An antibody Fv against a homeodomain protein from Dysgonomonas

The binder covered a largely helical surface, rich in glutamates and interspersed with small polar and aliphatic side chains, on a homeodomain phBC6A51-type domain-containing protein from Dysgonomonas. All structures and outcomes here were predicted by computation, and none came from an assay.

Target sequence, possibly one domain of the protein: MKYTNKTATRIIEMIEQDLFGVSEICKIVNINPKTFYHWKKTRPEFNEAVDNAITLREETLVASARIGLKQLLEGYVQKIIEH

Starting Fv: VH: EVQLQQSGAELVKPGASVKLSCTASGFTLTRIILHWVKQRPEQGLEWIGRINPRSGPTKYDPKFQGKATITADTSSNTAYLQLSSLTSEDTAVYYCARDYHLYYWGQGTTLTVSS VL: DIVLTQSQKFMSTSVGDRVSVTCKASQNILFFLAWYQQKPGQSPKALIYSSSRRESGVPDRFTGSGSGTDFTLTISNVQSEDLAEYFCQQSLSLIYTFGGGTKLEIK

Predicted structure:
């Protein structure tokens, strides 16, 4: 699977939205998990973007994602209901 | 009406400290990420840092480490920017802005550091 | 540090024209670029995030494009109220940086 800005950004978007784990994301974009970690190791921008996306998830920041659709109220309400 | 209302203009002497405020109305501060941005005419916009007011974590541009301290008081729905050891380089307009892509900005606070 | 360069400090145009403001990143920032408009005497206003997504309420004559290192804000059918300074900003890093700005003058 070729690394592209589009594929990388799609992966980051899915991480930020907290809908899927890494293994599920890899299946969706049709890459091996080894490829994901290889890209993290070899692509500084991908590595930083993944770490930032994980930070967004861990802080439960519902205000907005950096690159996703603006999911203010809907995303926030869904996370509150689940907890 | 949703607003980020910033404190009034400040005139301070070099070496002093100042604490600027940014009060949210129409929403609770704990629902957003709050950023501070410095603007000087010749230097443009400089991101200072951010705070997650709900849980407290901050992040700063290294240029502002030791210069700036960002805090929040959730009971008063107010975020603060403290600037220490003021110099003429700190003369600027300071904005607070909310969320990760800086969706909404306060009106700005002019800080003048004059010897 | 991720440096954003807006090579045109000043641009001049007329009502009805099409103009493009450019922003070049010092490294690949994927699609993590935003555009802001600052009218004289006002705070910055968010226009575009994620390179091409308009903020709510922003007229469709404002379009963003690009990824990686080269980004463009295009203003079609320029209006007199578009007199402003335009800034790009990256959020690939947790440490945000801004471009130097482009002042658009309307004849």
């Amino acid at each position: 699977m070729k690394y592209t800005n589009k594929t990388a950004t799609r992966i980051i978007e899915m991480i930020e939205q907290d809908l899927f784990g890494v293994s599920e994301i890899c299946k969706i974009v049709n890459i091996n998990p080894k490829t994901f970690y290889h890209w993290k190791k070899t692509r500084p921008e991908f590595n930083e973007a993944v770490d930032n996306a994980i930070t967004l998830r861990e802080e439960t920041l519902v205000a907005s994602a950096r690159i996703g659709l603006k999911q203010l109220l809907e995303g926030y309400v869904q996370k509150i209901i689940e907890h | 009406e949703v607003q980020l209302q910033q404190s009034g203009a400040e005139l301070v002497k070099p070496g002093a400290s100042v604490k600027l405020s940014c009060t949210a109305s129409g929403f609770t501060l704990t629902r957003i990420i709050l950023h501070w941005v410095k603007q000087r005419p010749e230097q443009g916009l400089e991101w200072i840092g951010r705070i997650n007011p709900r849980s407290g974590p901050t992040k700063y541009d290294p240029k502002f480490q030791g210069k700036a301290t960002i805090t929040a008081d959730t009971s008063s729905n107010t975020a603060y920017l403290q600037l220490s050891s003021l110099t003429s380089e700190d003369t600027a307009v300071y904005y607070c802005a909310r969320d990760y892509h800086l969706y909404y900005w306060g009106q700005g606070t002019t800080l003048t550091v004059s010897s | 540090d991720i440096v954003l360069t807006q090579s045109q400090k000043f641009m001049s145009t007329s009502v009805g024209d099409r103009v493009s403001v450019t922003c070049k990143a010092s490294q690949n920032i994927l699609f993590f670029l935003a555009w802001y408009q600052q009218k004289p005497g006002q705070s910055p206003k968010a226009l575009i995030y994620s390179s091409s997504r308009r903020e709510s309420g922003v007229p469709d004559r404002f379009t963003g494009s690009g990824s990686g290192t080269d980004f463009t804000l295009t203003i079609s059918n320029v209006q007199s109220e578009d007199l402003a300074e335009y800034f790009c900003q990256q959020s690939l890093s947790l440490i945000y940086t801004f471009g130097g700005g482009t002042k658009l003058e309307i004849k």

Binder residues are marked HC (heavy chain) or LC (light chain), and unmarked residues belong to the target. Numbering is sequential along each chain and follows no antibody scheme. At the start, LC CDR-L1 lay against Asn5, Ala8, Thr9 and Ile12, and CDR-L3 against Glu45, Glu48 and Asn52. The HC covered the stretch from Leu56 to Arg66. Each trial was built on the current lead, initially this Fv, and compared with it.

1. HC aspartate 99, a CDR-H3 residue that only grazed Ser64, was changed to leucine. With this swap, the Fv ended up a stronger predicted binder and became the current lead. The leucine made no steady target contact, but the pose shifted. LC Phe32 gained packing on Thr9, while the HC Arg50 salt bridge to Glu59 and the LC Ser93 hydrogen bond to Glu48 were lost. The benefit was probably indirect, perhaps from reshaping the loop or removing a negative charge near an acidic surface.

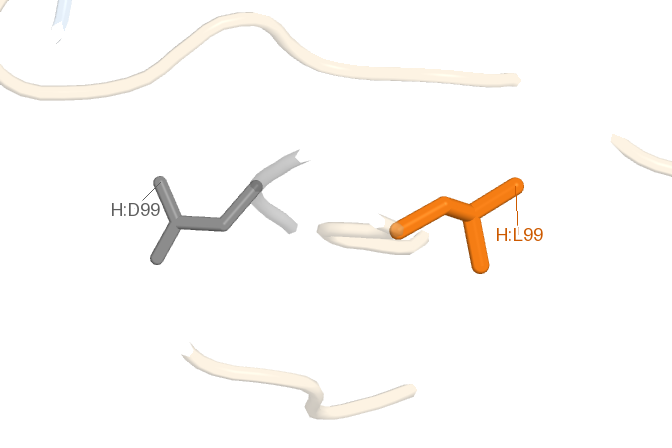
HC aspartate 99 to leucine, with the old binder laid onto the new pose, the old side chain gray and the new one orange; target residues, blue in these close-ups, are too distant to appear here. The close-ups each come from a single predicted structure, whose polar contacts are dashed; the discussion ignores those that don't recur across predictions.

2. The replacement was LC phenylalanine 31 to methionine, in CDR-L1, where the ring had packed on Asn5, Lys6 and Thr9. When it was applied, predicted binding stayed about the same, and the current lead was kept. Methionine packed on Lys6 and Thr9 and made a backbone hydrogen bond to Thr9, while LC Ser67 gained packing on Asn5. A flexible hydrophobic chain apparently served about as well as a ring.

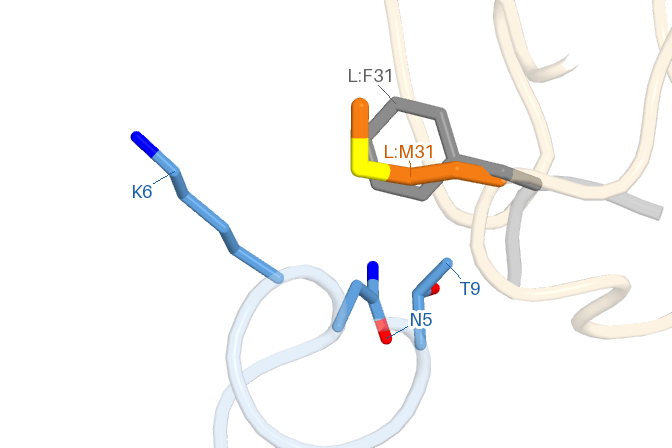
LC phenylalanine 31 to methionine, beside Asn5, Lys6 and Thr9.

3. This trial combined HC arginine 31 to aspartate, LC leucine 92 to phenylalanine and LC tyrosine 96 to phenylalanine. The arginine had brushed Glu59, the leucine had packed on Glu45, Glu48 and Ala49, and the tyrosine had grazed Asn52 and Leu56. In the computational screen, the set was predicted to weaken binding greatly. No reliable pose emerged. An aspartate near Glu59 could have been repelled, but no replacement could be singled out.

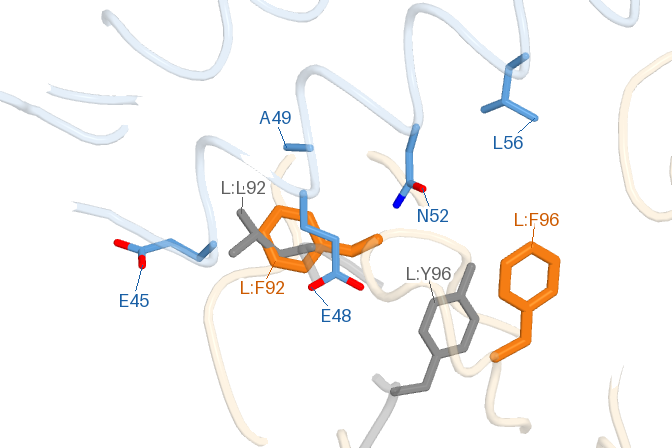
LC leucine 92 and LC tyrosine 96, each to phenylalanine, with Glu45, Glu48, Ala49, Asn52 and Leu56.

4. LC leucine 92 to phenylalanine was tried alone, at the CDR-L3 position lying on Glu45, Glu48 and Ala49. When it was introduced, the modelled complex was far weaker. The Fv could not be placed with confidence, so there were no contacts to interpret. In this background, the larger, rigid ring may have been hard to accommodate.

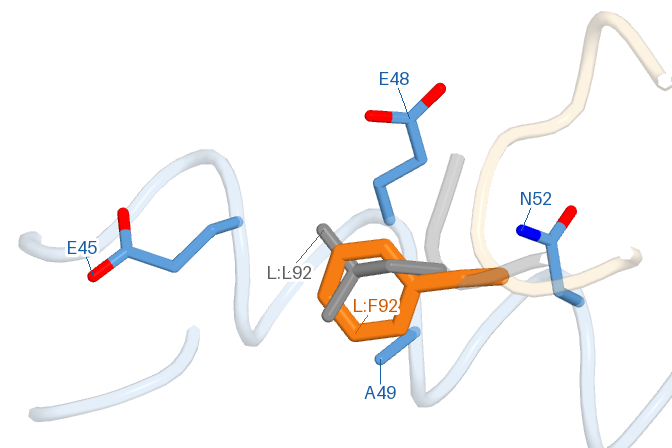
LC leucine 92 to phenylalanine, beside Glu45, Glu48, Ala49 and Asn52.

5. The replacements were HC isoleucine 33 to valine, LC arginine 53 to lysine and LC tyrosine 96 to phenylalanine. The isoleucine had packed on Leu56 and Glu59, with a backbone hydrogen bond to Glu59. The arginine had formed a salt bridge with Glu13, and the tyrosine had grazed Asn52 and Leu56. Against the current lead, the predicted advantage went to the lead. Neither valine nor phenylalanine held a steady contact, and lysine only brushed Glu13. HC Arg50 regained its Glu59 salt bridge, which apparently did not make up for the shorter side chains' lost reach.

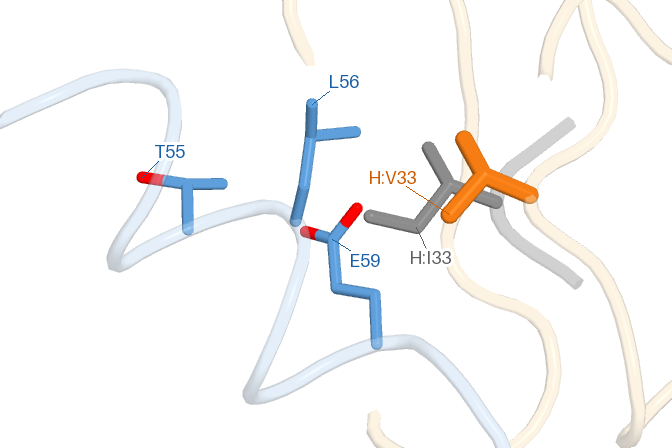
HC isoleucine 33 to valine, near Thr55, Leu56 and Glu59.

6. LC phenylalanine 32 to tryptophan came with LC serine 50 to histidine and LC serine 93 to tyrosine. The phenylalanine had packed on Thr9 and Ile12, LC Ser50 had grazed Glu13, and LC Ser93 had packed on Glu48 with a backbone hydrogen bond to Asn52. These swaps left a far weaker predicted binder, without a dependable pose. Every replacement added bulk, so crowding was a plausible cause.

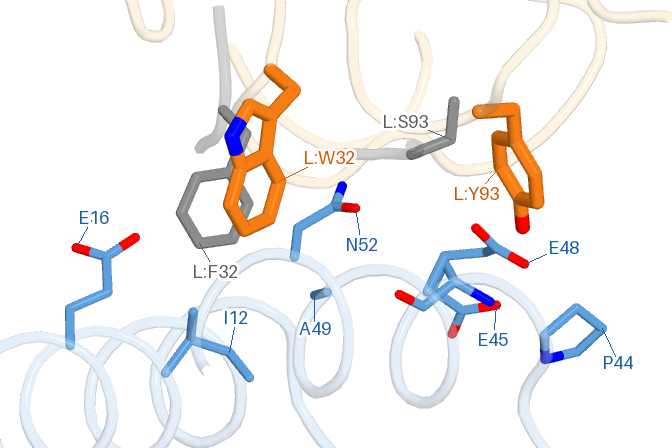
LC phenylalanine 32 to tryptophan and LC serine 93 to tyrosine, with target residues including Ile12, Glu16, Glu48 and Asn52.

7. This trial joined HC arginine 54 to histidine, LC phenylalanine 31 to methionine and LC leucine 92 to phenylalanine. The arginine had barely reached Glu58. LC Phe31 had rested on Asn5, Lys6 and Thr9, and LC Leu92 on Glu45, Glu48 and Ala49. When the set was applied, contact with the target was predicted to strengthen, and the variant became the current lead. The histidine grazed Ala63. Both LC replacements kept their predecessors' packing and added backbone hydrogen bonds, methionine to Thr9 and phenylalanine to Asn52. The pose shifted, bringing LC Phe32 and LC Ser50 against Glu13 and LC Ser67 against Asn5, while hydrogen bonds from LC Asn28 to Asn5 and LC Ser91 to Asn52 disappeared. Neither LC replacement had helped alone, so the gain seemed to depend on the combination, perhaps because the new pose suited the ring.

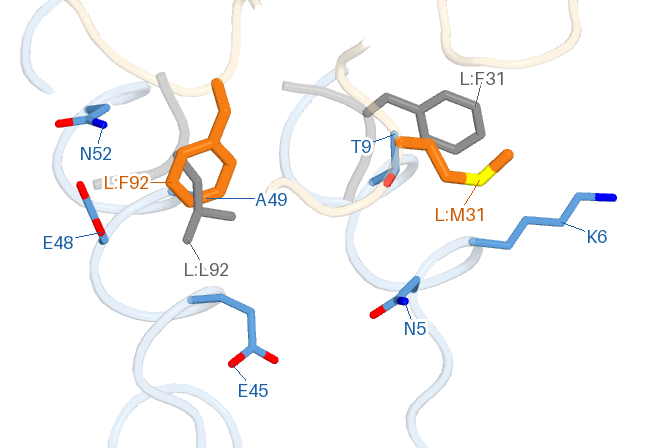
LC leucine 92 to phenylalanine and LC phenylalanine 31 to methionine, with Asn5, Lys6, Thr9, Glu45, Glu48, Ala49 and Asn52.

8. LC asparagine 28, which packed on Glu45 from CDR-L1, was changed to tyrosine. The screen predicted much weaker binding and gave no trustworthy pose. A large aromatic side chain may not have fitted where the compact amide had sat.

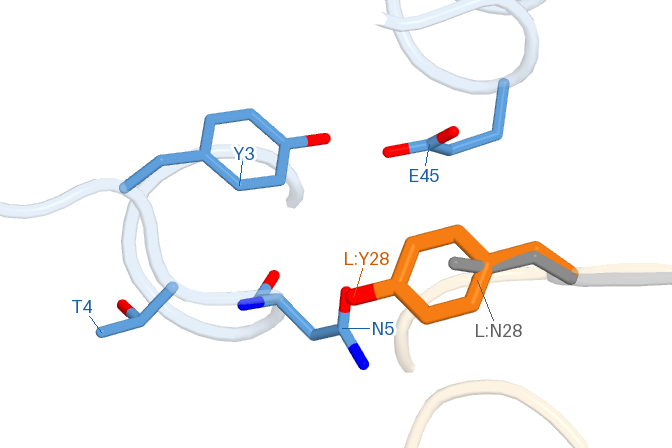
LC asparagine 28 to tyrosine, laid onto the earlier design's pose near Tyr3, Thr4, Asn5 and Glu45.

9. HC asparagine 52 to phenylalanine and HC proline 57 to valine, both in CDR-H2, accompanied LC serine 50 to proline. The asparagine had grazed Thr60, the proline had lacked a steady contact, and the serine had hydrogen-bonded to Glu13. With these introduced, the modelled complex was weaker. The phenylalanine brushed Glu59 and Thr60, and the valine packed on Glu59. LC Pro50, which has no hydrogen-bond donor, only grazed Glu13. That lost bond may have mattered, though it was not tested separately.

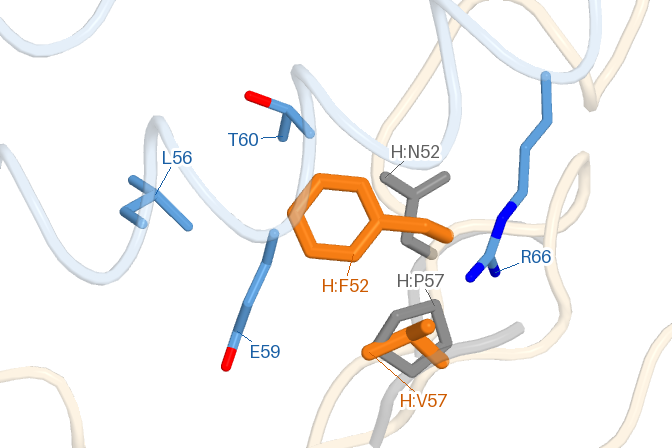
HC asparagine 52 to phenylalanine and HC proline 57 to valine, near Leu56, Glu59, Thr60 and Arg66.

10. The replacement was LC phenylalanine 92 to methionine. The ring had covered Glu45, Glu48 and Ala49, and its backbone had hydrogen-bonded to Asn52. In predicted binding, the advantage lay with the current lead by a wide margin. Methionine kept everything but the packing on Glu48. In this pose, a narrow, flexible chain probably covered the helix less well than a flat ring.

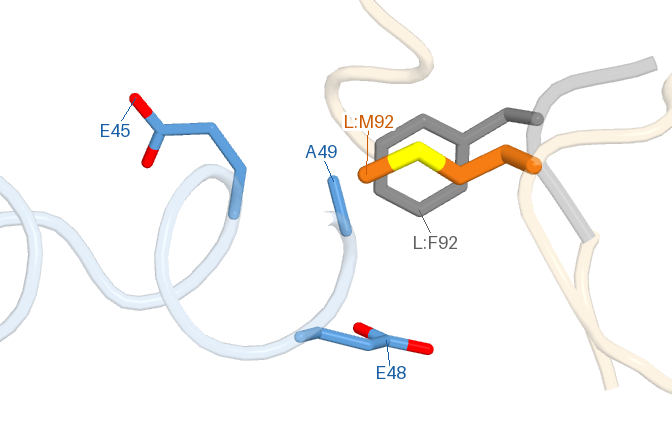
LC phenylalanine 92 to methionine, beside Glu45, Glu48 and Ala49.

11. LC leucine 94, which packed on Asn52 and Thr55 from CDR-L3, was changed to glycine. The swap produced a weaker predicted binder. Glycine barely reached Asn52 and lost Thr55. Removing the side chain presumably left a gap and may also have loosened the loop.

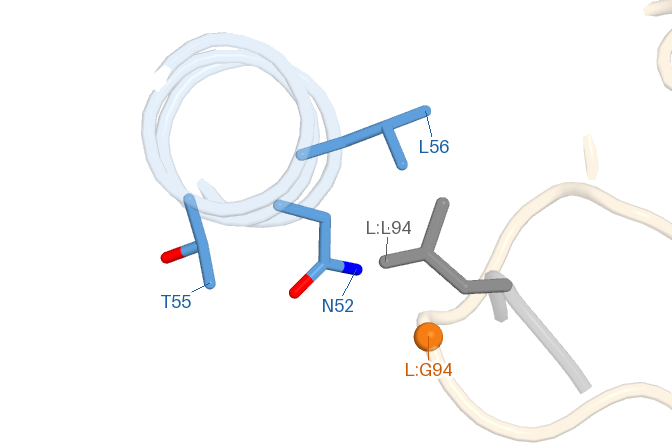
LC leucine 94 to glycine, near Asn52, Thr55 and Leu56.

12. The replacements were HC proline 57 to histidine, LC phenylalanine 32 to tyrosine and LC serine 93 to threonine. The proline had no steady partner, the phenylalanine had packed on Thr9, Ile12 and Glu13, and the serine had grazed Asn52. When these were applied, binding was predicted to weaken sharply. Histidine packed on Glu59, and threonine brushed Glu48 and Asn52. Tyrosine kept Thr9 and Ile12 but traded Glu13 for packing and a hydrogen bond with Glu16. These contacts looked reasonable and did not explain the decline.

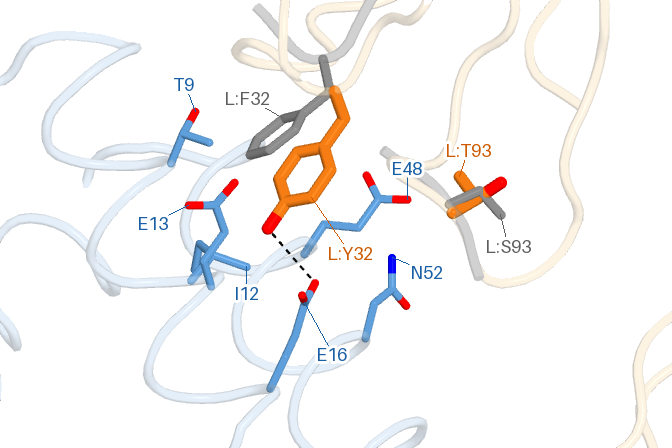
LC phenylalanine 32 to tyrosine and LC serine 93 to threonine, with Thr9, Ile12, Glu13, Glu16, Glu48 and Asn52.

13. HC serine 55, lightly touching Glu59 and Arg66 from CDR-H2, was changed to arginine. In the screen, this was predicted to weaken binding severely. The arginine found no steady partner, despite the acidic surface. Its bulk, or repulsion from Arg66, may have kept it from settling.

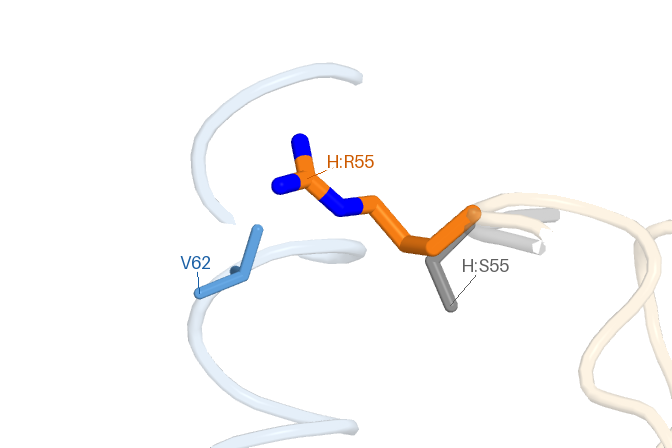
HC serine 55 to arginine, with the old binder laid onto the new pose near Val62.

14. LC phenylalanine 92, packed on Glu45, Glu48 and Ala49 and backbone-bonded to Asn52, was changed to isoleucine. With this introduced, the modelled complex was much weaker. Isoleucine kept Ala49 and the backbone bond but left both glutamates, and LC Gln27 lost its hydrogen bond to Glu48. As with methionine, hydrophobicity without the ring's breadth seemed insufficient in this pose.

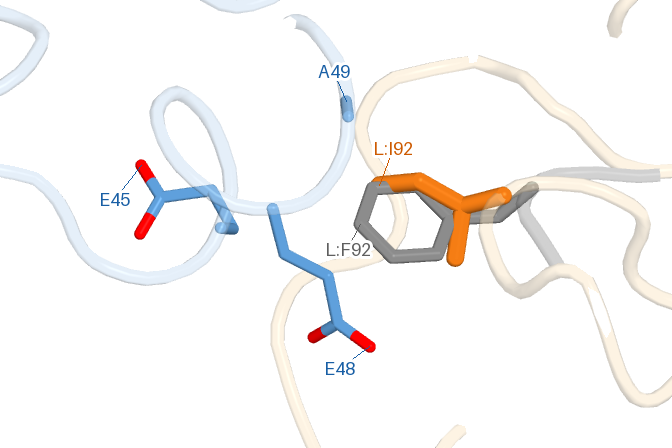
LC phenylalanine 92 to isoleucine, beside Glu45, Glu48 and Ala49.

15. This trial combined HC arginine 50 to proline, LC asparagine 28 to serine and LC phenylalanine 32 to tyrosine. The arginine had brushed Leu56 and Glu59, the asparagine had packed on Glu45, and the phenylalanine had lain on Thr9, Ile12 and Glu13. The comparison of predicted binding heavily favored the current lead, and the variant had no convincing pose. Proline could have distorted the HC backbone, but the other replacements could also have contributed.

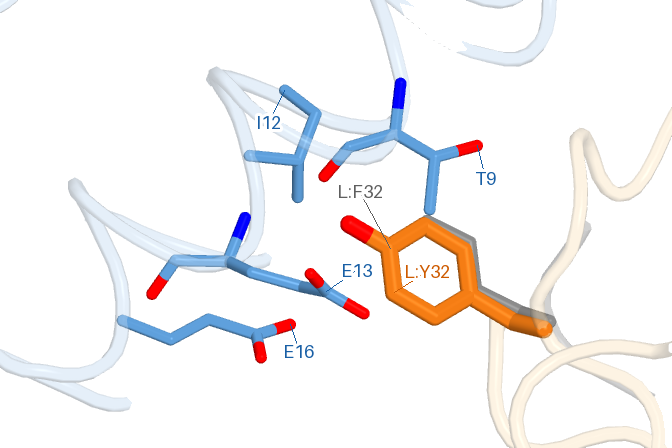
LC phenylalanine 32 to tyrosine, laid onto the earlier design's pose beside Thr9, Ile12, Glu13 and Glu16.

16. HC serine 55 to arginine came with LC methionine 31 to phenylalanine and LC leucine 94 to serine. The serine had grazed Glu59 and Arg66. The methionine had packed on Asn5, Lys6 and Thr9, with a backbone hydrogen bond to Thr9, and the leucine had packed on Asn52 and Thr55. These swaps gave a far weaker predicted binder that could not be positioned reliably. The arginine had already been costly alone, so little could be inferred about the LC replacements.

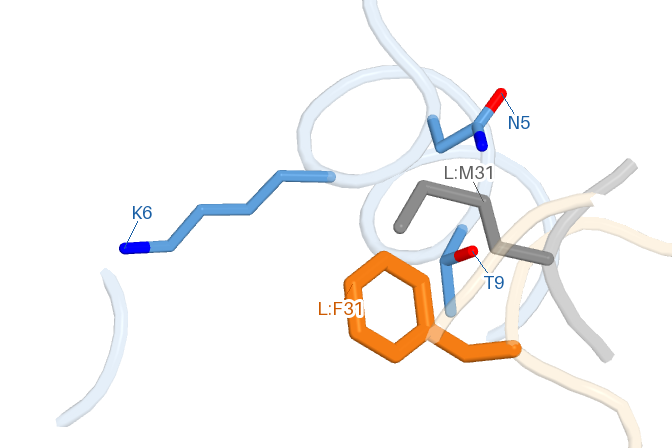
LC methionine 31 to phenylalanine, beside Asn5, Lys6 and Thr9.

17. HC histidine 101, a CDR-H3 residue with no steady target contact, was changed to arginine. When this was applied, contact with the target was predicted to strengthen, and the variant became the current lead. The arginine packed on Gln17, probably because its longer chain could span the gap. Its positive charge may also have suited the nearby Glu13 and Glu16, although no salt bridge appeared.

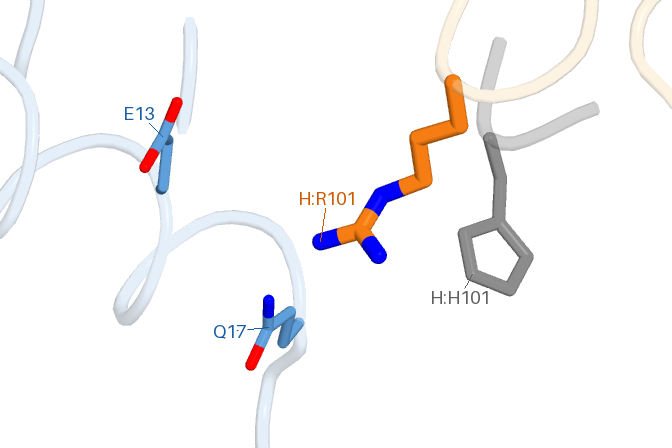
HC histidine 101 to arginine, near Glu13 and Gln17.

18. The replacements were HC tyrosine 100 to histidine, HC arginine 101 to lysine and LC leucine 94 to isoleucine. The tyrosine had hydrogen-bonded to Glu16, the arginine had packed on Gln17, and the leucine had packed on Asn52, Thr55 and Leu56. The screen predicted a large loss of binding. Histidine merely grazed Glu16 and Leu56, lysine had no steady contact, and isoleucine lost Leu56. HC Pro57 also lost its packing on Glu59. These conservative replacements each gave up some contact, and the losses probably added up.

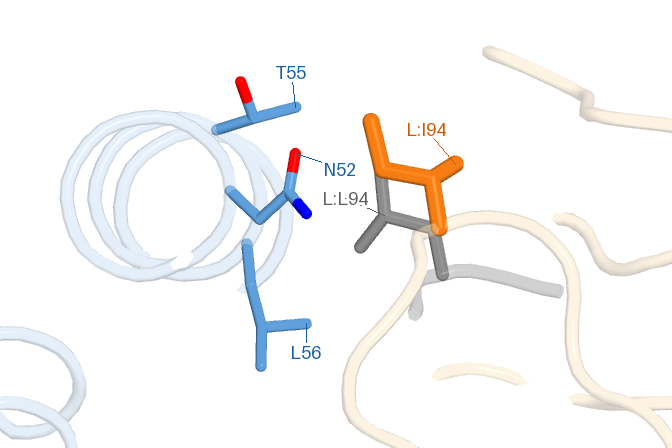
LC leucine 94 to isoleucine, beside Asn52, Thr55 and Leu56.

The best design came from trial 17. It carried HC aspartate 99 to leucine, HC arginine 54 to histidine, HC histidine 101 to arginine, LC phenylalanine 31 to methionine and LC leucine 92 to phenylalanine. It was predicted to bind far better than the starting Fv, with a confidently modelled interface.

Final Fv: VH: EVQLQQSGAELVKPGASVKLSCTASGFTLTRIILHWVKQRPEQGLEWIGRINPHSGPTKYDPKFQGKATITADTSSNTAYLQLSSLTSEDTAVYYCARLYRLYYWGQGTTLTVSS VL: DIVLTQSQKFMSTSVGDRVSVTCKASQNILMFLAWYQQKPGQSPKALIYSSSRRESGVPDRFTGSGSGTDFTLTISNVQSEDLAEYFCQQSFSLIYTFGGGTKLEIK

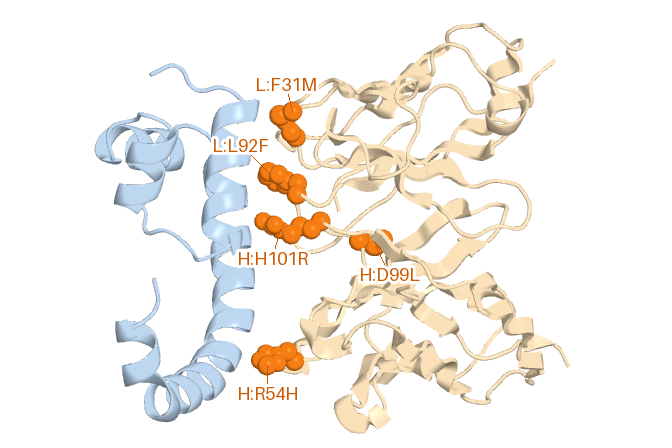
The whole final complex, with the target pale blue, the binder pale orange and the side chains that differ from the start as orange spheres.

The predictions favored broad LC packing across the target's helices. LC Leu30, Met31 and Phe32 laid hydrophobic side chains along the stretch from Asn5 to Glu13. LC position 92 needed an aromatic ring over Glu45, Glu48 and Ala49, a preference seen only once HC His54 and LC Met31 were present. LC position 94 suited a leucine reaching Asn52, Thr55 and Leu56, and LC position 28 a compact residue beside Glu45.

Around that packing, the favored design met the glutamates with positive charges and hydrogen-bond donors: LC Arg53 at Glu13, HC Arg50 at Glu59, HC Tyr100 at Glu16 and LC Gln27 at Glu48. In CDR-H3, leucine was preferred to aspartate at HC position 99, and the long HC Arg101 extended the interface to Gln17.

The clearest things to avoid in the predictions were tyrosine at LC position 28, arginine at HC position 55, glycine at LC position 94, and methionine or isoleucine in place of LC Phe92. Enlarging LC Phe32 or exchanging interface arginines for lysine also accompanied losses, but only alongside other replacements, so those cautions were less certain.